# Design review: a minibinder against an archaeal universal stress protein

## The starting design and how it sits

The starting design is a 63-residue minibinder that lays its third strand alongside a strand of the target, a universal stress protein from Archaea. All structures and effects described here come from computation, not from experiment.

Target sequence: MSKRILVGVDDSEQAAAALSFATDEWPDAELVLLAVVDPAGGGFAARRGVSTGTEERYERERTEAESRLAETADSLEFDGIVETATTVGKPAAGIVEYAGDDGVDHIVVGSHGRRGISRVLLGSVAEAVVRNAPVPVTVVR

Starting binder: SKPTLEDAKRILEEKGIEFDVGYEEGFLMAFISDGIIVILVIDENGFVNGDRESVLILKKYPQ

Computed backbone of the complex, before any changes:
């Protein structure tokens, strides 16, 4: 019997660690690699200087996220099923909504937290996911 | 039946795994190893939100 595990993926080392943890913990699972593209995200000069560049920046970020997910899935040494998904929204909300809609058994996310993450502070995205998740959450640093 | 917060605490205590109960007992954080925190959500009635297997993940780790 296989579990369905949602892994939040971006370019961070913490997200890579989260994915590695998931593959080790559930070697026969179905993994869903989810990227959440925030329409208001990014720290581009275009965002700060020209509003007309926002749609192009969003489309570029979405395309890059899809490409990164595909590369990650292709390179993954994993015997179970790997699916990829991209959704639009704020990172934590996108993860929680996808988890509820897709019926996952567990959420794995990375955290940028430092010493404060140990027992009290998880990082803003991870904390929001934990507070609203319908299933258990593992936070990997 | 769904496991309770106390069931989860008992498992963690038996295994010697450090844990905290956070934010008005809304979740339990198990500090599995350096950099790995398993978090179980606790509902308003004191039950682990999720299925029975949510607590079984805690049993995978050695004392």
């Amino acid at each position: 019997m296989s579990k369905r595990i949602l892994v939040g993926v971006d370019d961070s080392e913490q997200a890579a660690a989260a994915l590695s943890f998931a593959t080790d913990e559930w070697p026969d699972a179905e993994l869903v690699l989810l990227a959440v593209v925030d329409p208001a995200g990014g720290g581009f000069a275009a965002r700060r200087g020209v509003s007309t560049g926002t749609e192009e920046r969003y489309e570029r970020e979405r395309t890059e996220a899809e490409s990164r997910l595909a590369e990650t899935a292709d390179s993954l040494e994993f015997d179970g099923i790997v699916e990829t998904a991209t959704t639009v929204g704020k990172p934590a909300a996108g993860i929680v909504e996808y988890a509820g809609d897709d019926g996952v058994d567990h959420i794995v996310v990375g955290s940028h937290g430092r010493r404060g993450i140990s027992r009290v502070l998880l990082g803003s995205v991870a904390e929001a996911v934990v507070r609203n998740a319908p299933v258990p959450v593992t936070v990997v640093r | 039946s769904k496991p309770t917060l106390e069931d989860a605490k008992r498992i963690l205590e038996e295994k010697g795994i450090e844990f905290d109960v956070g934010y008005e007992e809304g979740f339990l954080m198990a500090f599995i190893s350096d950099g790995i925190i398993v978090i179980l959500v606790i509902d308003e009635n004191g039950f682990v939100n999720g299925d029975r297997e949510s607590v079984l993940i805690l049993k995978k780790y050695p004392q």

Binder Gly35, Ile37 and Ile39 form backbone hydrogen bonds with target Arg141, Val139 and Val137, respectively. Around this pairing, binder Ile36 rests on target Phe21, binder Phe27 and Ile39 cover target Val130, and binder Leu40 meets target Pro136. The binder's second helix and tail reach target Lys3, Glu25 and Trp26.

Each design is compared with the reference, the best design so far. All mutations are in the binder, as are all residues not labelled as the target's.

## The paired strand and its flanks

The first design carries Phe31→Tyr/Gly35→Arg. Phe31, on the second strand, lies against target Arg119, while the loop residue Gly35 bonds to target Arg141 through its backbone. The modelled interface improves, and both mutations are kept. Arg35 retains the backbone bond and adds packing and hydrogen bonding to target Arg141, whereas Tyr31 has no stable contact and Glu18 loses its salt bridge to target Arg119. The contacts point toward Arg35, but its effect is not isolated.

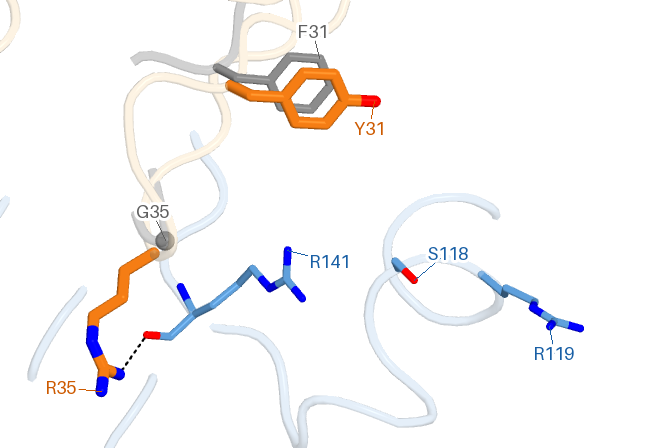
Gly35→Arg/Phe31→Tyr near target Ser118, Arg119 and Arg141, with old side chains gray, new ones orange and target residues blue. Only one of the repeated predictions is pictured each time, with dashes for its possible hydrogen bonds; the discussion ignores those that don't recur across predictions.

Glu25→Asp/Leu40→Met shortens a loop residue with no steady partner and replaces the leucine on target Pro136. Predicted affinity is essentially unchanged, so the reference stays. Met40 covers the same proline, and new packing by Tyr23 and Tyr31 may offset the loss of Ser54's contact with it.

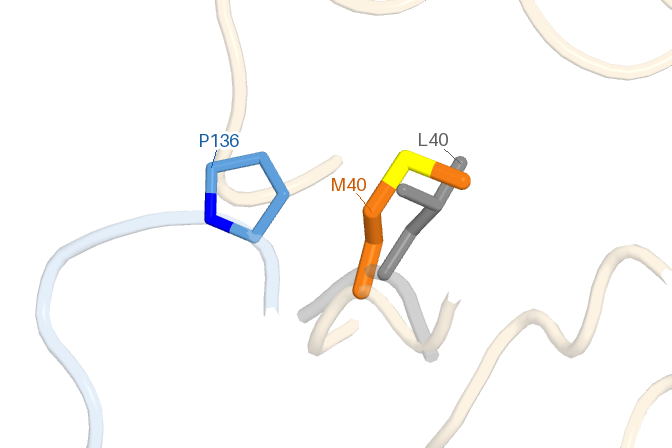
Leu40→Met beside target Pro136.

Gly22→Asp/Ile39→Tyr/Ile57→Ser alters a first-strand glycine without target contacts, the isoleucine paired with target Val137, and a helix residue resting on target Trp26. The combination is predicted to be beneficial and becomes the reference. Tyr39 spreads over target Leu122, Val130 and Val139, while Asp22 and Ser57 make little or no contact. Elsewhere, binder Glu25 gains a salt bridge to target Arg131, Ile32 reaches target Phe21, and Asn49 bonds to the backbone of target Val135. The benefit may lie in this broader settling of the binder.

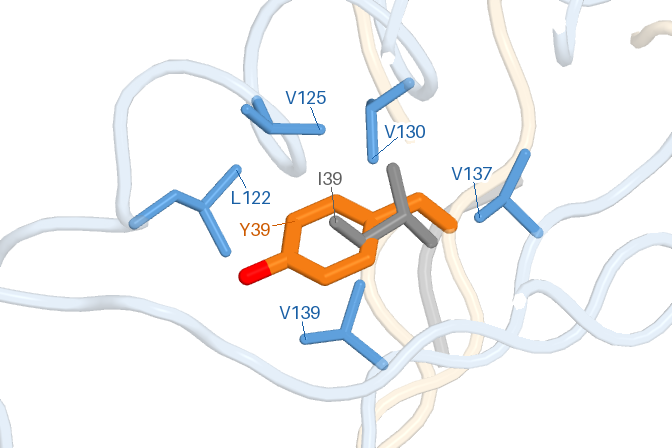
Ile39→Tyr among target Leu122, Val125, Val130, Val137 and Val139.

Ile36→Met/Tyr39→Leu changes the third strand where Ile36 touches target Phe21 and Val140 and Tyr39 covers the patch around target Val130. Predicted affinity decreases, and neither mutation is kept. Met36 has the same partners as before, but Leu39 no longer reaches target Leu122. Both new residues favor strands less than those they replace, which could contribute.

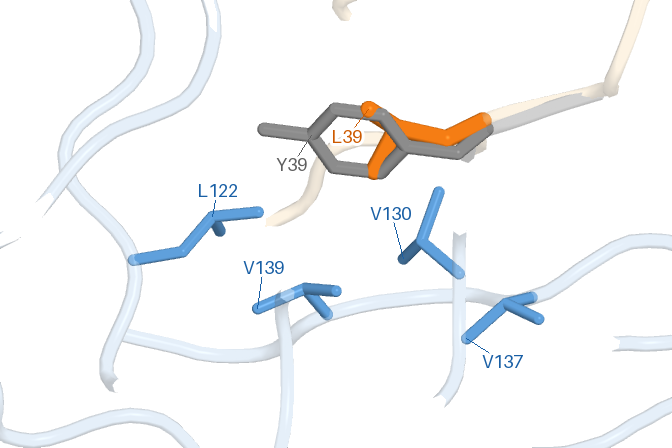
Tyr39→Leu with target Leu122, Val130, Val137 and Val139.

Arg35→Ala/Asp51→Gln replaces the arginine paired with target Arg141 and a loop aspartate that grazes target Lys3. The modelled interface deteriorates sharply, and the design is set aside. It cannot be placed reliably on the target, so there are no new contacts to interpret. Losing the arginine is a plausible cause, though Gln51 may share the responsibility.

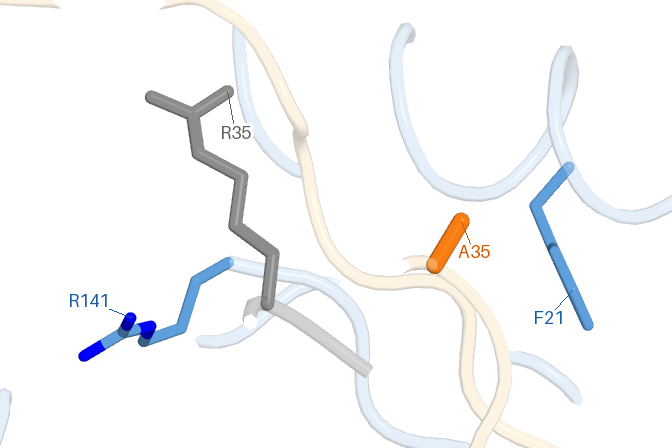
Arg35→Ala, laid onto the reference's pose, near target Phe21 and Arg141.

## The Asn49 loop and the middle of the strand

Asn49→Glu changes a loop residue that hydrogen-bonds to the backbone of target Ala133 and Val135 and nestles against target Pro134 and Val135. The mutation is predicted to be deleterious and is dropped. Glu49 only brushes target Pro134 and Pro136. Asparagine's amide can donate hydrogen bonds to backbone carbonyls and a carboxylate cannot, which probably explains the loss.

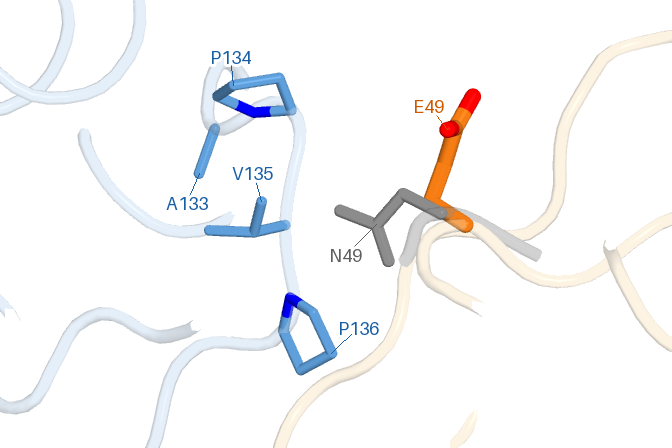
Asn49→Glu beside target Ala133, Pro134, Val135 and Pro136.

Asn49→Met/Ser54→Tyr replaces the same asparagine, along with a helix serine in marginal contact with target Lys3, Asp105 and Pro136. Predicted affinity decreases, leaving the reference in place. Met49 preserves the packing but not the hydrogen bonds, and Tyr54 leans on target His106 and Pro136. Added bulk apparently does not make up for those bonds, although the tyrosine could carry its own cost.

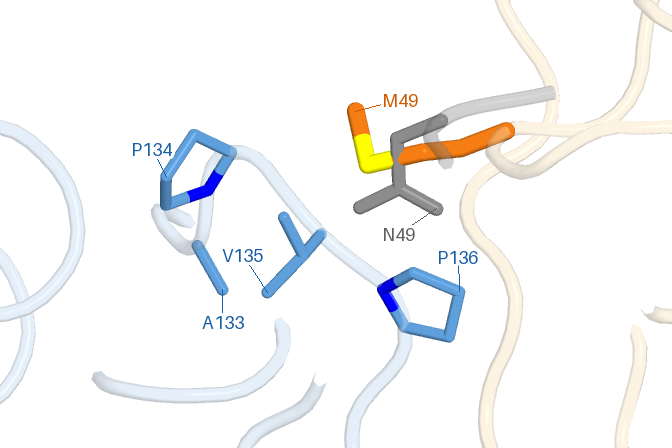
Asn49→Met against the target loop from Ala133 to Pro136.

Val38→Thr puts a hydroxyl on the third-strand residue that lies against target Thr138. The modelled interface improves, and Thr38 is carried forward. It keeps the packing and adds a hydrogen bond to the target threonine, probably because it offers a polar group within valine's branched, strand-friendly shape. The tail also shifts: the Lys59 backbone bonds to target Glu25, and Tyr61 moves from that residue to target Asp24.

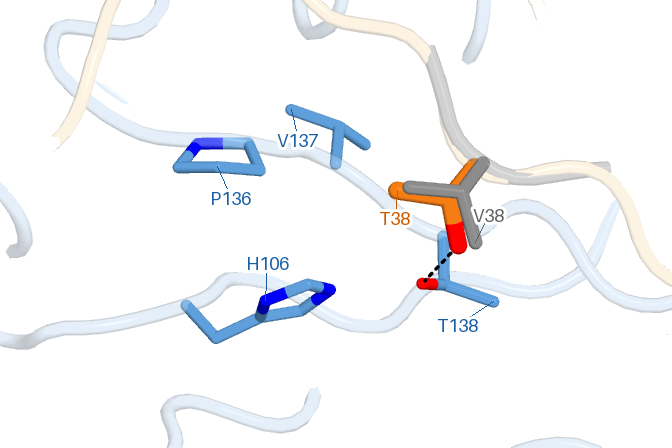
Val38→Thr with target His106, Pro136, Val137 and Thr138.

In Tyr31→Phe/Leu40→Phe/Asn49→Glu, the outgoing tyrosine has no regular partner, the leucine sits on target Pro136, and the asparagine bonds to the target loop. Together the mutations are predicted to be deleterious, and none is adopted here. Phe31 touches target Arg119 and Phe40 stays on the proline, but Glu49 again forfeits the backbone bonds. Given its earlier result alone, the glutamate is the likeliest cause.

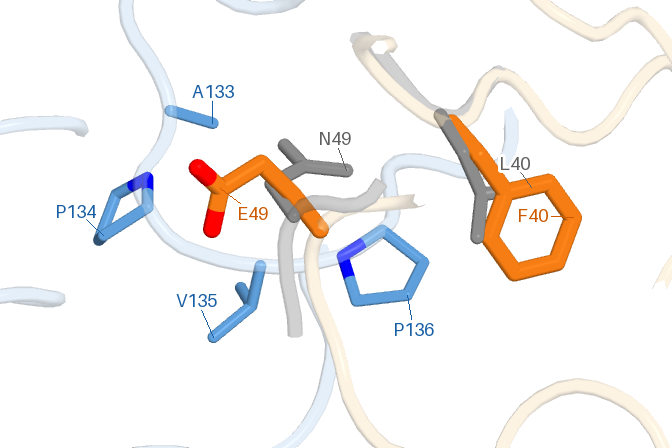
Asn49→Glu/Leu40→Phe by target Ala133, Pro134, Val135 and Pro136.

Tyr39→Ile restores the starting residue where tyrosine covers target Leu122, Val130 and Val139. The predicted effect is neutral, and Tyr39 stays. Ile39 gives up packing with target Val139 but holds the other hydrophobic partners and the backbone bond to target Val137. This suggests that tyrosine alone does not account for the gain that accompanied its arrival.

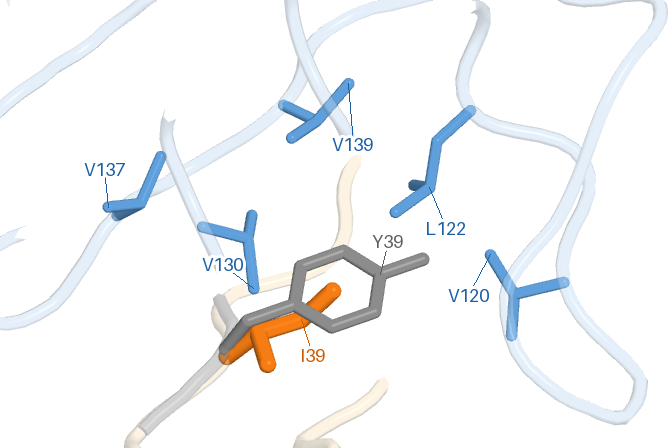
Tyr39→Ile among target Val120, Leu122, Val130, Val137 and Val139.

Asn49→Asp exchanges the amide bonded to target Ala133 and Val135 for a carboxylate of nearly the same size. The modelled interface deteriorates, so asparagine remains. Asp49 loses those bonds and merely skims the loop. Since length is unchanged, this is the clearest sign that the site needs a hydrogen-bond donor.

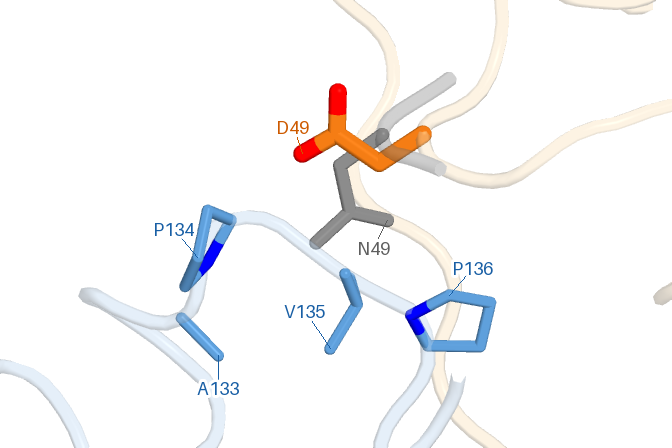
Asn49→Asp facing target Ala133, Pro134, Val135 and Pro136.

## The patch around target Phe21

Ile36→Tyr places an aromatic ring where isoleucine contacts target Phe21 and Val140. Predicted affinity decreases, and the mutation is discarded. Tyr36 touches the same residues, but Ser54 leaves target Pro136 and the tail's hydrogen bonds rearrange. The local contacts do not explain the result; the larger ring may nudge the binder out of position.

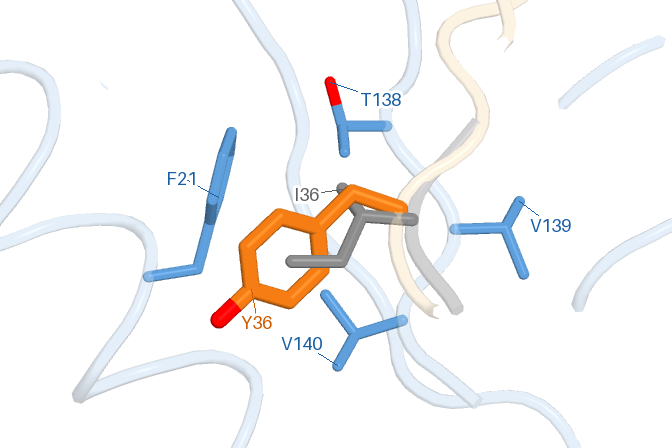
Ile36→Tyr with target Phe21, Thr138, Val139 and Val140.

Ile32→Leu moves the branch point of a second-strand side chain that also rests on target Phe21. Predicted affinity increases, making this the new reference. Leu32 stays on the ring, Arg35 regains packing with target Arg141, and Tyr61 hydrogen-bonds to target Glu25, while some other helix and tail contacts lapse. The gain belongs to this mutation, perhaps because leucine's shape seats the binder more comfortably.

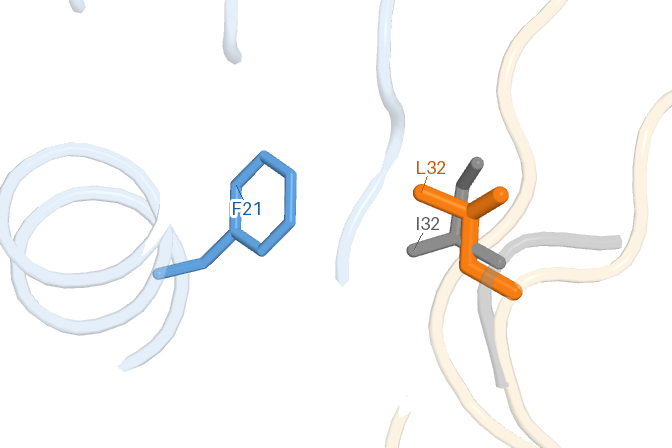
Ile32→Leu against target Phe21.

## Around target Val130, Arg131 and Pro136, and the binder's tail

Tyr39→Ile is now made alongside Leu32, again removing the ring from target Leu122, Val130 and Val139. The modelled interface is about as good as before, and the reference holds. Ile39 loses target Val139, while Asp22 gains a hydrogen bond to target Ser118 and Tyr31 meets target Val120. Either side chain seems adequate for this hydrophobic patch.

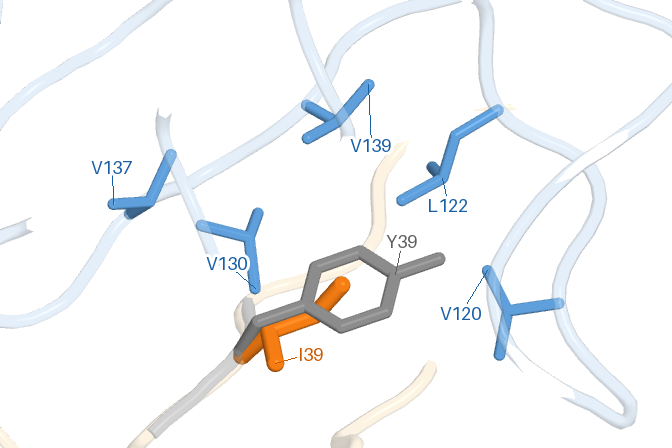
Tyr39→Ile near target Val120, Leu122, Val130, Val137 and Val139.

Leu40→Phe/Val41→Ala enlarges the residue on target Pro136 and trims its strand neighbor, which scarcely reaches target Val130 and Arg131. The pair is predicted to be beneficial, and both are kept. Phe40 lies on the proline, now joined by Asn49; Ala41 has no lasting contact, and Phe27 leaves target Arg131. Aromatic rings often stack well on proline, but the smaller residue at position 41 could matter too.

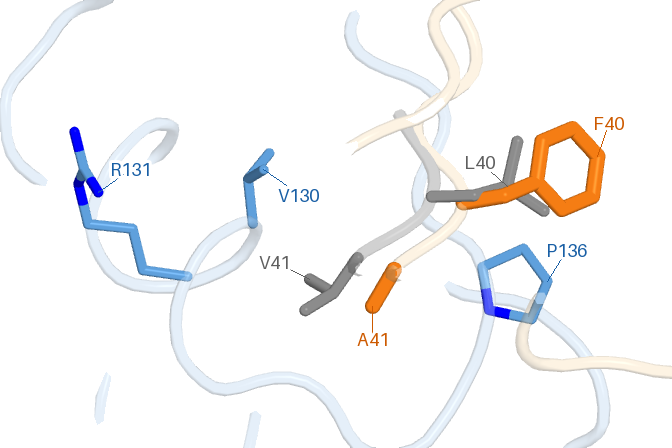
Leu40→Phe/Val41→Ala with target Val130, Arg131 and Pro136.

Glu18→Gln/Glu25→Leu removes two loop charges, the first currently without a partner and the second in a salt bridge with target Arg131. Predicted affinity hardly moves, and the reference is retained. Gln18 remains unengaged and Leu25 only grazes the arginine. The salt bridge thus appears to add little, as is common for ion pairs exposed to water.

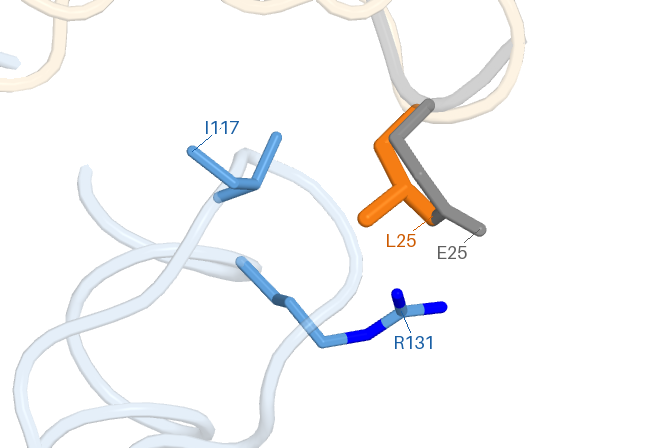
Glu25→Leu near target Ile117 and Arg131.

Glu25→Asp/Phe27→Leu/Tyr31→Phe changes that salt-bridging glutamate, the second-strand ring on target Val130, and the unengaged tyrosine. The set is predicted to be neutral and is not carried forward. Asp25 maintains the bridge, Leu27 still covers the valine, and Phe31 meets target Arg119 and Val120, while Lys59 loses its packing with target Glu25. This flank seems to tolerate conservative changes.

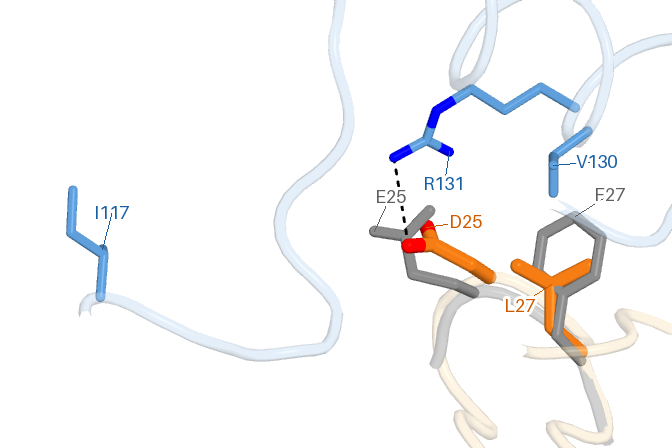
Phe27→Leu/Glu25→Asp beside target Ile117, Val130 and Arg131.

Tyr39→Ile/Lys59→Leu replaces the tyrosine on target Val130 and Val139, plus a tail lysine that bonds to the backbone of target Asp24 and lies along target Glu25. The modelled interface deteriorates, and both mutations are dropped. Ile39 loses target Val139, and Leu59 barely reaches either acidic residue. Because Tyr39→Ile alone is predicted to be neutral in earlier references, suspicion falls on Leu59, whose side chain offers this acidic patch neither a donor nor a positive charge.

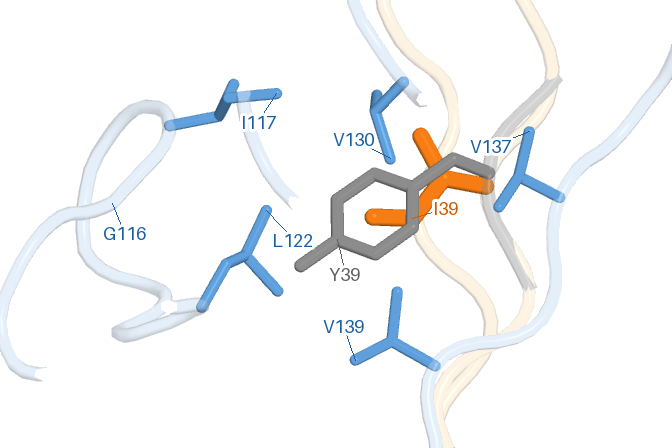
Tyr39→Ile with target Ile117, Leu122, Val130, Val137 and Val139.

## The whole interface

The best design overall carries Gly22→Asp/Phe31→Tyr/Ile32→Leu/Gly35→Arg/Val38→Thr/Ile39→Tyr/Leu40→Phe/Val41→Ala/Ile57→Ser. Its interface is modelled with confidence and improves greatly on that of the starting design.

Its sequence: SKPTLEDAKRILEEKGIEFDVDYEEGFLMAYLSDRIITYFAIDENGFVNGDRESVLSLKKYPQ

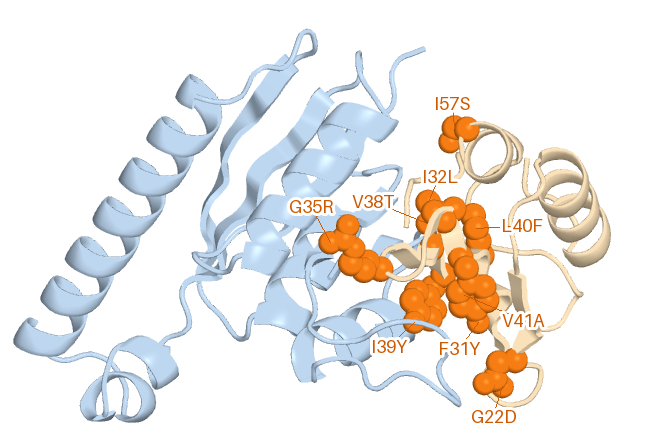
The whole complex, with the target pale blue, the binder pale orange and side chains that differ from the start as orange spheres.

The predictions favor a binder whose backbone at positions 35, 37 and 39 pairs with target Arg141, Val139 and Val137. Along that strand, they favor threonine at 38 to hydrogen-bond with target Thr138, and tyrosine or isoleucine at 39 over target Val130. Target Phe21 is best served by aliphatic side chains, leucine at 32 and isoleucine at 36, and the backbone around target Val135 by asparagine's amide at 49.

Arginine at 35, phenylalanine at 40 with alanine at 41, and lysine at 59 are also favored, though only on the evidence of combined mutations. Positions 18, 25, 27 and 31 appear more forgiving. The predictions argue against a carboxylate at 49 or tyrosine at 36 and, less certainly, against nonpolar replacements for Arg35, Asn49 or Lys59.